# Fitting an antibody to an archaeal lipoate–protein ligase

The surface this antibody covers combines a stretch of beta sheet with a neighboring helix, mixing hydrophobic and charged side chains. It belongs to a lipoate–protein ligase from a Desulfurococcaceae archaeon, and the sequence shown may be a single domain. All structures and binding changes here are computed predictions, not laboratory observations.

Target: MSEALIICDEKKRVGGKIVKVCVKLRDDLVERVMISGDFFVDPAEKFEELLQELSCMRIRKDEVVTVVAELLKKKELEFSGVTTEDILEVLNKILQ

Starting antibody Fv: VH: EVQLVQSGAEVKKPGSSVKVSCKASGGTLDNPDINWVRQAPGQGLEWMGGINRLFEMVNYAQKFQGRVTITADESTSTAYMELSSLRSEDTAVYFCARADWKNPNSLHIWGQGTMVTVSS VL: QSVLTQPPSASGTPGLRVTISCSGSSSNTGSGLINWYQHLPGTAPKLLIHSNKKRPSGVPDRFSGSKSGTSASLAISGLQSEDEADYYCAAYGVVSDITVFGGGTKLTVL

A model of the two together, with the target as the first chain:
């Protein structure tokens, strides 16, 4: 098997919180996405469910931003300090 | 089933360092959620830090920031916790603990503990 | 700052119910998941409850957990003498990926 690569990046909004995203990538397949930071999210249970779904993936890197965007919408999460667009922006930057 | 086996007890002098190992068997460290928790005599449980989800995501409790280093070696399925600049109050039992990869928010598999005594 | 407060001790009568509280803040309990651990001296801690109210396999259903706002609670019904132990709540920050333990509660069964 080829070796996996782990790539991380982050964003801080002016006057806001920090969001950090890490991706585990093997060839052109994303195996895991981790989202962390110092922002607030509600409900916490649904955010953990999202992270569980992101922890075991086999999604092409050119498709993963769309997949994550759909999962974020489906979980009906409320963020404070960052936005879903911030998360997706960092993820897209990692995968370029 | 995954089991965690820790290195043996250690006696250390103040100012030195200790490195405790935690070897996983019956599973893999390909994606380890290994955390370190200690208990000093007469005290409660204290989370020191952990590697969760990805090796690049090592987090430390603020109290230990700068003194603790947590690492892992996938080839040997072993995690390590190194605590430097030891003081007498660092005398404690040190546990490694792991979540199920499906439930990384909880610690349900624990090592047997490693007693570290810091004395002159 | 990130402090989880538990009563230092609690007591209960065999066969009855006891509740152990865990109080935090919006930053640890509000945006986190609460786990509960049983700790018998000389052993490793044992996970009783994770994700606020879920029981791992092998934990009797007389142990239950709940969370409301910044407060969490562990309830033990049908109390038995072997339940005499230290009990810790812990908050796992789903965003921060850090864990904070409460101070622990020593439960005595009378």
């Amino acid at each position: 098997m080829s070796e996996a690569l782990i790539i991380c990046d982050e964003k801080k909004r002016v006057g806001g919180k920090i969001v950090k995203v890490c991706v585990k990538l093997r060839d052109d397949l994303v195996e895991r996405v981790m989202i962390s930071g110092d922002f607030f999210v509600d409900p916490a249970e649904k955010f953990e469910e999202l992270l569980q779904e992101l922890s075991c993936m086999r999604i092409r890197k050119d498709e993963v931003v769309t997949v994550v965007a759909e999962l974020l919408k489906k979980k009906e999460l409320e963020f404070s300090g960052v936005t879903t667009e911030d998360i997706l922006e960092v993820l897209n930057k990692i995968l370029q | 089933e995954v089991q965690l086996v820790q290195s043996g007890a250690e006696v250390k002098k103040p100012g030195s360092s200790v490195k405790v190992s935690c070897k996983a068997s019956g599973g893999t460290l390909d994606n380890p959620d290994i955390n370190w928790v200690r208990q000093a005599p007469g005290q409660g449980l204290e989370w020191m830090g952990g590697i969760n989800r990805l090796f690049e995501m090592v987090n430390y409790a603020q109290k230990f920031q700068g003194r603790v280093t947590i690492t892992a070696d996938e080839s040997t399925s072993t995690a390590y916790m190194e605590l430097s600049s030891l003081r007498s109050e660092d005398t404690a039992v040190y546990f490694c603990a792991r979540a199920d990869w499906k439930n990384p928010n909880s610690l349900h598999i624990w090592g047997q503990g490693t007693m570290v005594t810091v004395s002159s | 700052q990130s402090v989880l407060t538990q009563p230092p001790s609690a007591s209960g009568t065999p066969g009855l119910r006891v509740t152990i509280s865990c109080s935090g803040s919006s930053s640890n309990t509000g945006s986190g998941l609460i786990n509960w651990y049983q700790h018998l001296p000389g052993t490793a801690p044992k996970l009783l409850i994770h994700s606020n109210k879920k029981r791992p396999s092998g934990v009797p259903d007389r142990f239950s957990g709940s969370k409301s706002g910044t407060s969490a609670s562990l309830a033990i019904s049908g109390l038995q003498s072997e339940d005499e132990a230290d009990y810790y709540c812990a908050a796992y920050g789903v965003v921060s990926d850090i864990t904070v333990f409460g101070g622990g509660t020593k439960l005595t069964v009378l």

Numbering runs sequentially along each chain. Initially, heavy-chain Leu54 and Met57 rest on the sheet, light-chain Leu33 and Val94 meet the helix, and light-chain Val95 reaches between the two. Each design is built from, and compared with, the best so far, called the reference.

1. What happens with heavy-chain Asp33→Pro/Arg53→Val/Glu56→Asp and light-chain Val94→Ile? The design is predicted to bind far worse. Of the original residues, only light-chain Val94, in CDR-L3, has steady contacts, against target Ala44 and Phe47. The variant cannot be placed reliably, so the cause stays open.

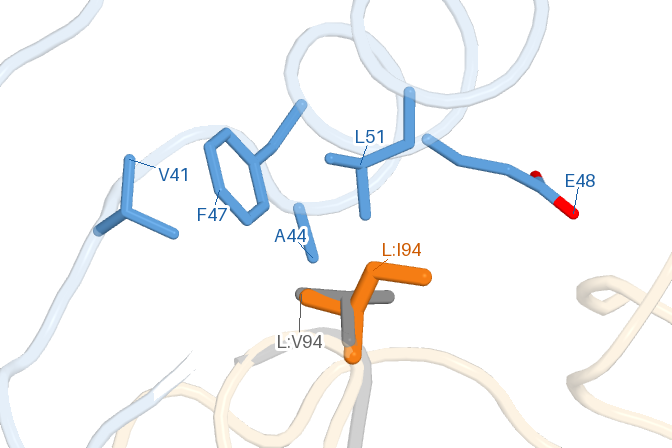
Light-chain Val94→Ile near target Ala44, Phe47 and Leu51, with the old side chain gray, the new one orange and target residues blue. These views use one predicted model apiece and draw its polar contacts as dashes; only those that persist from model to model count as bonds in the text.

2. How does light-chain Ile34→Val/Val94→Ile fare? It underperforms badly in silico. Light-chain Ile34, in CDR-L1, has no lasting target contact, though it may support its loop. With no trustworthy structure, its shortening cannot be separated from the extra bulk beside target Phe47.

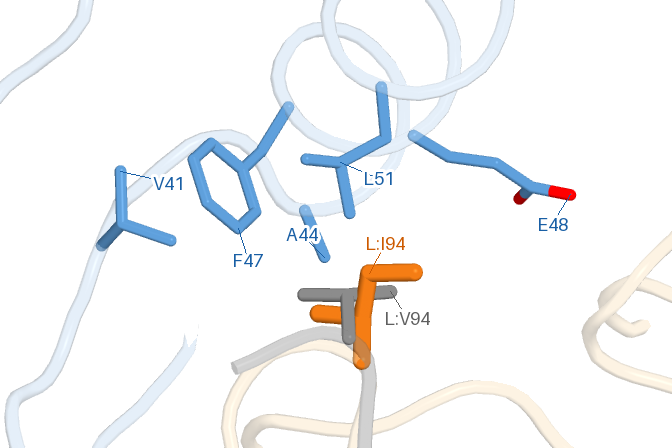
Light-chain Val94→Ile beside target Val41, Ala44 and Phe47.

3. What does light-chain Val95→Tyr do alone? It is predicted to destabilize the complex severely. The CDR-L3 valine nestles against target Gly37, Phe39, Val41 and Phe47 while hydrogen-bonding to Gly37, backbone to backbone. No dependable binding mode emerges for tyrosine, whose ring is probably too large for this space.

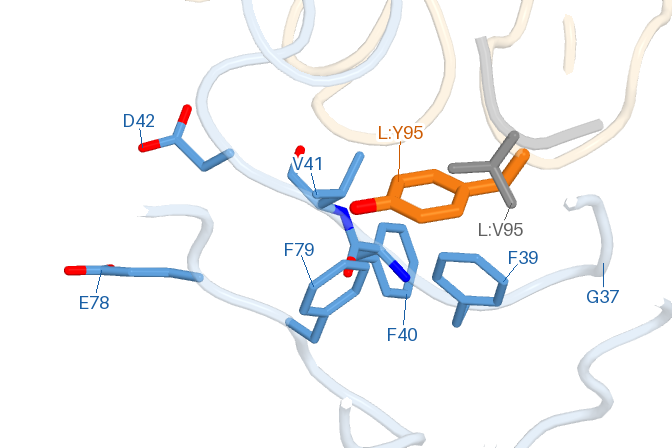
Light-chain Val95→Tyr, overlaid on the reference pose, among target Gly37, Phe39 and Val41.

4. What about light-chain Ser31→Ala/Gly32→Glu in CDR-L1? Predicted binding is worse. Before and after, both positions only graze the target around Ala44, but light-chain Val95 loses its packing on target Val41. Removing a hydroxyl or adding a charge near the acidic helix may shift the loops.

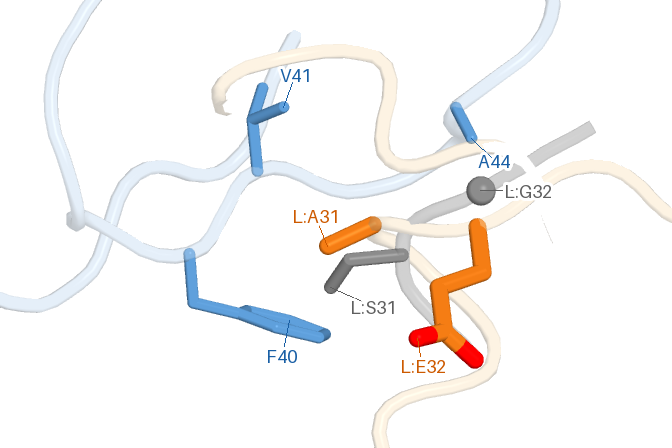
Light-chain Ser31→Ala/Gly32→Glu with target Phe40, Val41 and Ala44.

5. What comes of heavy-chain Asn52→Asp with light-chain Asp97→Asn? This design is predicted to bind better and becomes the reference. Neither original residue engages the target steadily. Now heavy-chain Asp52, in CDR-H2, brushes target Met34, and light-chain Asn97, in CDR-L3, brushes target Ser36. Such faint contacts do not explain the gain, although relocating a negative charge may contribute.

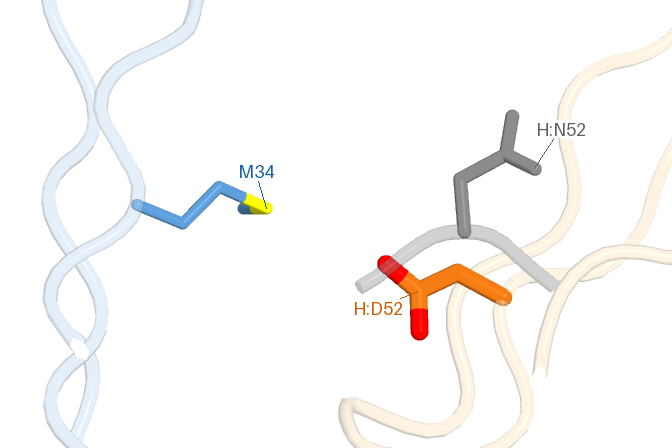
Heavy-chain Asn52→Asp beside target Met34.

6. How does heavy-chain Asn31→Asp/Pro32→Ser/Leu54→Ala/Leu107→Phe compare? It outperforms the reference in silico, and all four substitutions carry forward. In CDR-H2, Leu54 lay against target Ile6, Lys24 and Arg32; alanine instead hydrogen-bonds to Lys24 through its backbone. Heavy-chain Phe55 gains packing on target Lys24 and Val33, and heavy-chain Trp101 on target Gln52, while light-chain Asn52 loses its hydrogen bond to target Glu45. The other new residues make no steady contact. Alanine may let the loop settle closer, but its effect is not isolated.

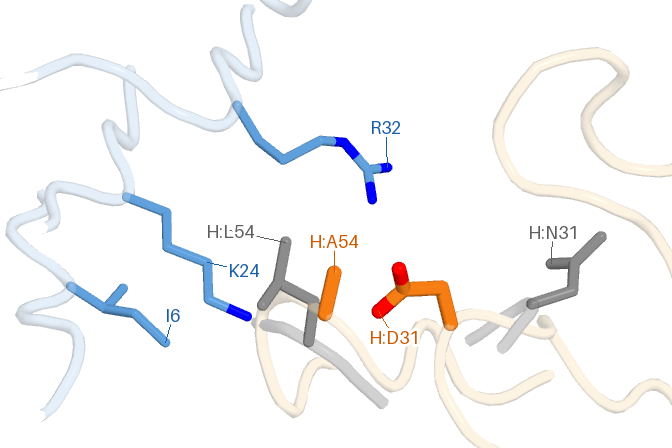
Heavy-chain Leu54→Ala/Asn31→Asp with target Ile6, Lys24 and Arg32.

7. What follows from light-chain Ser26→Tyr/Leu33→Asn/Val94→Leu/Val95→Ala? Predicted binding falls sharply. In the reference, light-chain Leu33 and Val94 cover the helix around target Ala44, and light-chain Val95 fits against target Gly37 and Phe39. The variant has no reliable placement. Changing polarity, shape and size together plausibly dismantles this hydrophobic patch.

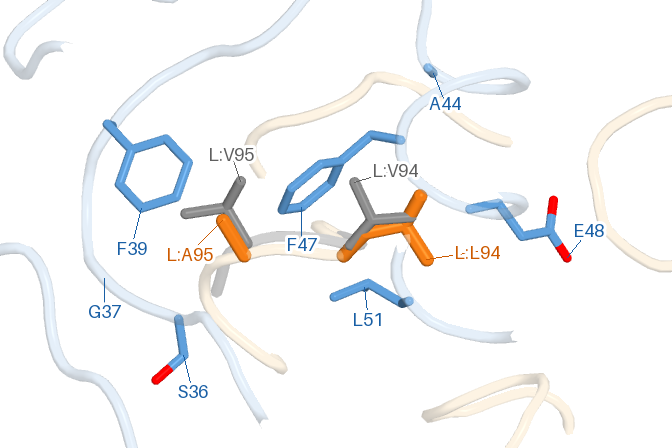
Light-chain Val94→Leu/Val95→Ala near target Gly37, Phe39, Ala44 and Phe47.

8. What does light-chain Val94→Ile do by itself? It is predicted to bind worse. Isoleucine keeps target Ala44 and Phe47 and reaches Leu51, and polar contacts appear elsewhere. However, heavy-chain Phe55, Trp101 and Pro104 lose packing on target Val33, Gln52 and Glu48, respectively. The extra carbon may nudge the whole antibody out of position.

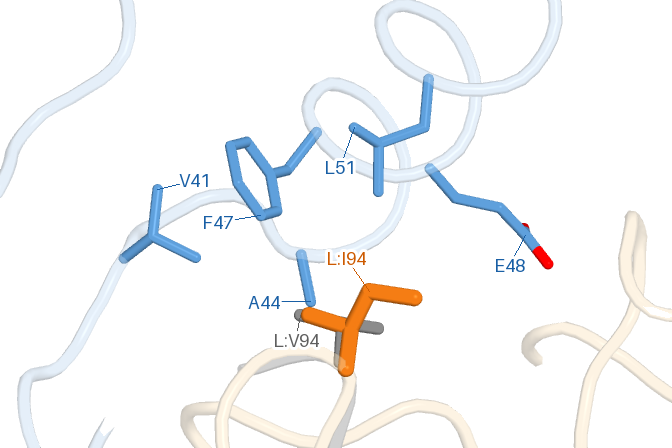
Light-chain Val94→Ile with target Ala44, Phe47 and Leu51.

9. Where does heavy-chain Asn103→Thr/His108→Met with light-chain Val94→Ile/Val95→Ser land? Far below the reference in silico. Serine keeps the backbone bond to target Gly37 and adds hydrogen bonds to the Gly37 and Phe39 backbones, but gives up packing on target Ser36, Gly37 and Val41. Isoleucine again reaches target Leu51, while the CDR-H3 substitutions make little or no contact. The added polar bonds apparently cannot offset the altered packing.

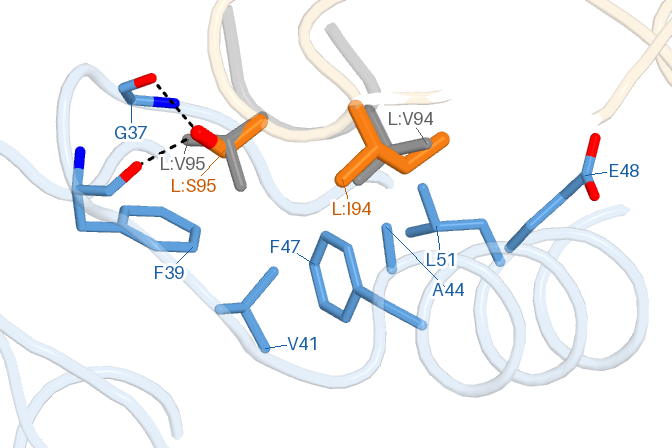
Light-chain Val94→Ile/Val95→Ser among target Gly37, Phe39, Phe47 and Leu51.

10. And light-chain Val95→Ile alone? The substitution is predicted to destabilize the complex. Isoleucine retains valine's contacts and adds target Phe47, but light-chain Ser31 loses the hydrogen bond it makes to the target Val41 backbone in the reference. Even modest extra bulk here seems to disturb the adjacent loop.

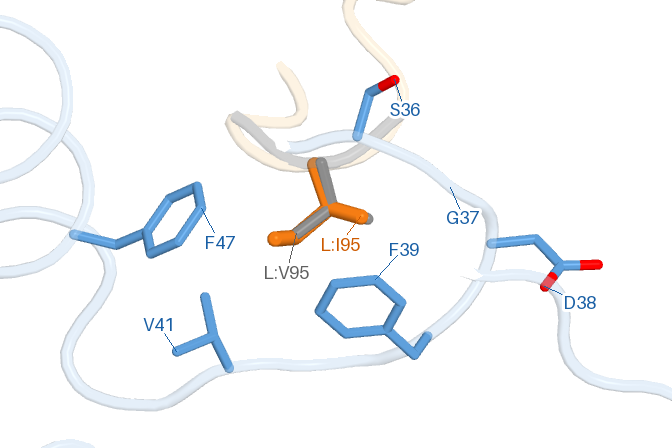
Light-chain Val95→Ile among target Gly37, Phe39, Val41 and Phe47.

11. What is the effect of heavy-chain Phe55→Ile/Met57→Trp/Asn103→Tyr/Pro104→Gly? The design underperforms in silico. The phenylalanine spreads across target Ile6, Cys22, Val23, Lys24, Arg32, Val33 and Met34, whereas isoleucine holds only Ile6 and Met34. Tryptophan adds target Ser36, but glycine forfeits proline's packing on target Glu48. Reduced coverage of the sheet is a likely cost, though the CDR-H3 changes may share responsibility.

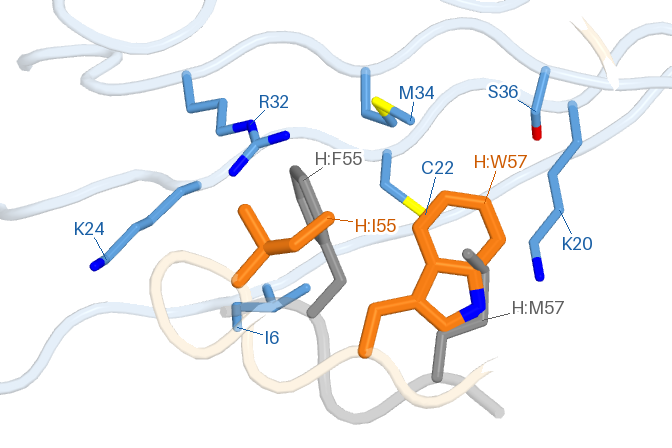
Heavy-chain Phe55→Ile/Met57→Trp over target Ile6, Lys24, Met34 and Ser36.

12. How about heavy-chain Ser106→Ala with light-chain Val94→Ile/Val95→Ser/Asn97→Asp? It is predicted to bind much worse. The isoleucine and serine repeat their contacts from design 9, again trading valine's packing near target Gly37 for hydrogen bonds. Restoring light-chain Asp97 removes a slight touch on target Ser36, and heavy-chain position 106 stays out of steady contact. Suspicion falls on the pair both designs share.

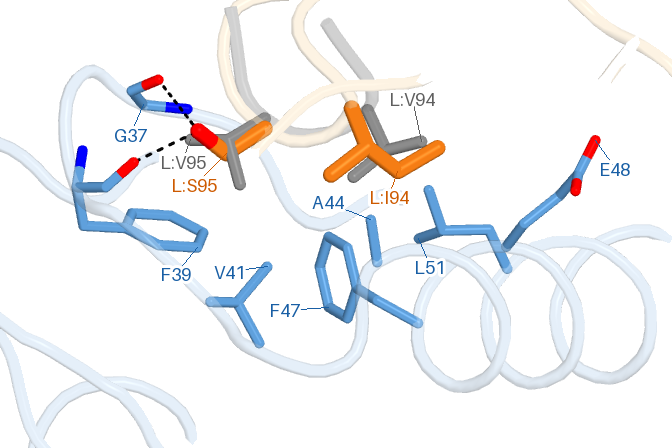
Light-chain Val94→Ile/Val95→Ser with target Gly37, Phe39, Ala44 and Phe47.

13. What does light-chain Gly32→Ala change? It is predicted to stabilize the complex, giving a new reference. Like glycine, alanine only skims target Ala44, but neighboring light-chain Ser31 now packs against target Val41. Alanine allows fewer backbone conformations, so it may hold CDR-L1 in a useful shape.

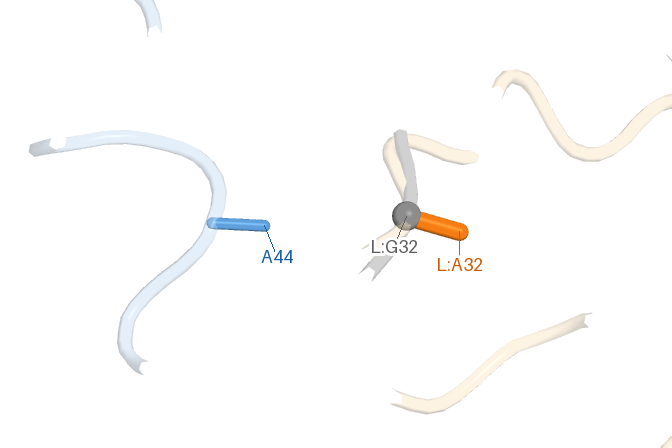
Light-chain Gly32→Ala beside target Ala44.

14. How does light-chain Ala32→Phe/Leu33→Met/Asn52→Leu/Ser96→Gly perform? It underperforms by a wide margin in silico. Methionine preserves contact with target Ala44, Glu45 and Glu48, the new CDR-L2 leucine leans on Glu45, and the other two positions remain peripheral. Hydrogen bonds form along the helix, yet heavy-chain Ala54 loses its bond to target Lys24, and heavy-chain Phe55 and Pro104 lose some packing. Remodeling the light chain may unseat the heavy chain.

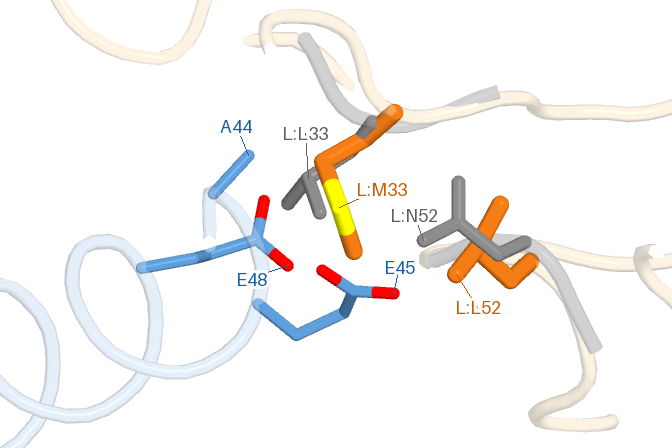
Light-chain Leu33→Met/Asn52→Leu near target Ala44, Glu45 and Glu48.

15. What results from heavy-chain Phe55→Tyr with light-chain Ser31→Ala? The pair is predicted to bind worse. Of phenylalanine's broad footprint, tyrosine keeps only target Arg32, perhaps because its hydroxyl is awkward to bury. Alanine loses serine's hydrogen bond and packing at target Val41. Either loss could account for the result.

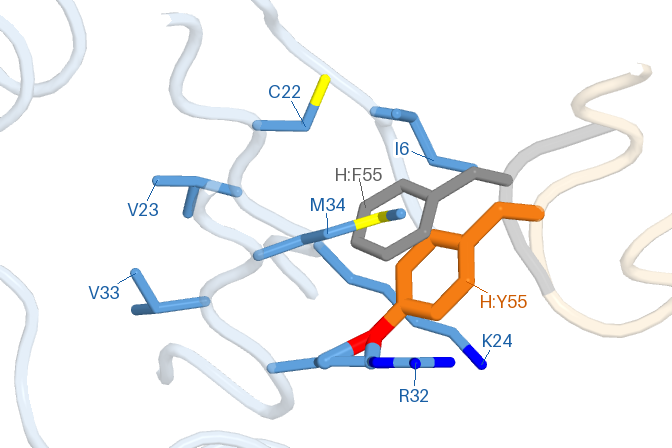
Heavy-chain Phe55→Tyr with target Ile6, Cys22, Lys24, Arg32 and Met34.

16. What happens with heavy-chain Ala54→Tyr/Phe55→Trp and light-chain Gly30→Arg/Val95→Thr? Predicted binding is about unchanged, so the reference stays. Tryptophan covers the same patch as phenylalanine, and tyrosine replaces the backbone bond to target Lys24 with packing and a hydrogen bond to target Glu31. Arginine forms a salt bridge with target Asp42. Threonine, shaped like valine, keeps the bond to target Gly37 and packing on Phe39 and Val41. Gains and costs may cancel.

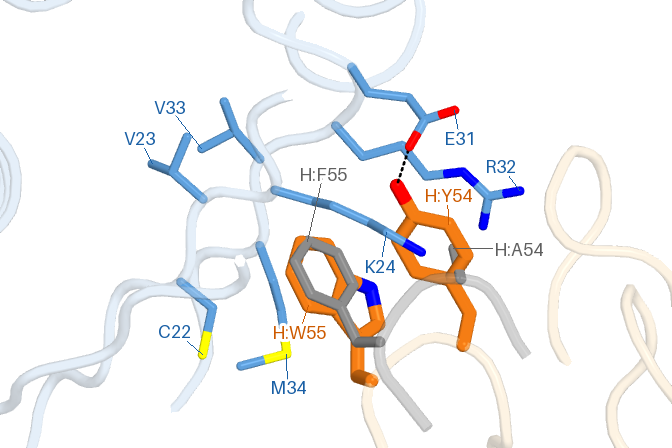
Heavy-chain Ala54→Tyr/Phe55→Trp near target Lys24, Glu31, Arg32 and Met34.

17. How does heavy-chain Asp31→Tyr/Pro104→Gln with light-chain Ser31→Phe/Leu33→Tyr fare? It is predicted to destabilize the complex greatly. These substitutions remove the serine that bonds to target Val41, along with the leucine and proline lying against target Glu48. Larger side chains may crowd the helix, but no reliable structure is available to confirm this.

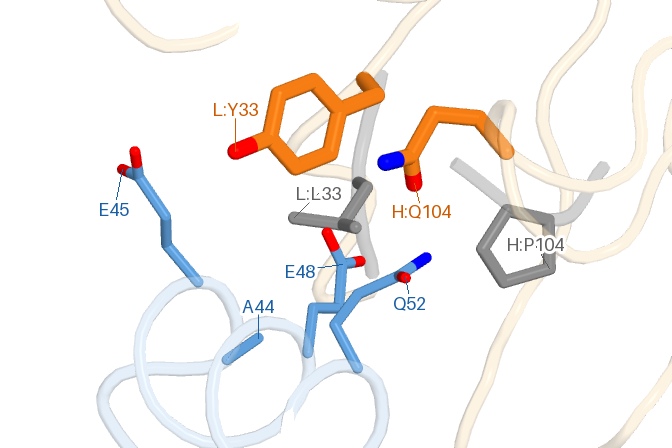
Light-chain Leu33→Tyr and heavy-chain Pro104→Gln with target Ala44, Glu45, Glu48 and Gln52.

The best overall is design 13, predicted to bind far better than the start, with a confidently modeled interface. It carries heavy-chain Asn31→Asp/Pro32→Ser/Asn52→Asp/Leu54→Ala/Leu107→Phe and light-chain Gly32→Ala/Asp97→Asn.

Final antibody: VH: EVQLVQSGAEVKKPGSSVKVSCKASGGTLDDSDINWVRQAPGQGLEWMGGIDRAFEMVNYAQKFQGRVTITADESTSTAYMELSSLRSEDTAVYFCARADWKNPNSFHIWGQGTMVTVSS VL: QSVLTQPPSASGTPGLRVTISCSGSSSNTGSALINWYQHLPGTAPKLLIHSNKKRPSGVPDRFSGSKSGTSASLAISGLQSEDEADYYCAAYGVVSNITVFGGGTKLTVL

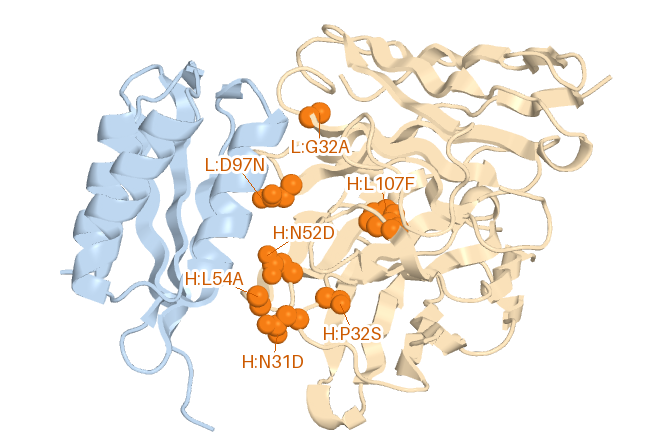
The final complex, with the target pale blue, the antibody pale orange and side chains that differ from the start as orange spheres.

Against this target, the predictions favor a broad aromatic ring on the sheet and compact hydrophobic side chains beside the helix. Heavy-chain Phe55 supplies the ring, flanked by Ala54 bonding to target Lys24 and Met57 covering target Met34. Tryptophan preserves the ring's footprint, while designs with isoleucine or tyrosine shrink it. Light-chain positions 94 and 95 do best as valines: isoleucine is worse at either, and threonine at 95 appears tolerable in one combination. Light-chain Leu33 and heavy-chain Pro104 cover the helix, while light-chain Ser31, with alanine beside it, bonds to the target Val41 backbone.

The predictions argue against enlarging those valines, trading their packing for serine's hydrogen bonds, or loading CDR-L1 with bulky rings. They favor keeping both chains seated at once, since a contact gained in one place often comes with another lost across the interface.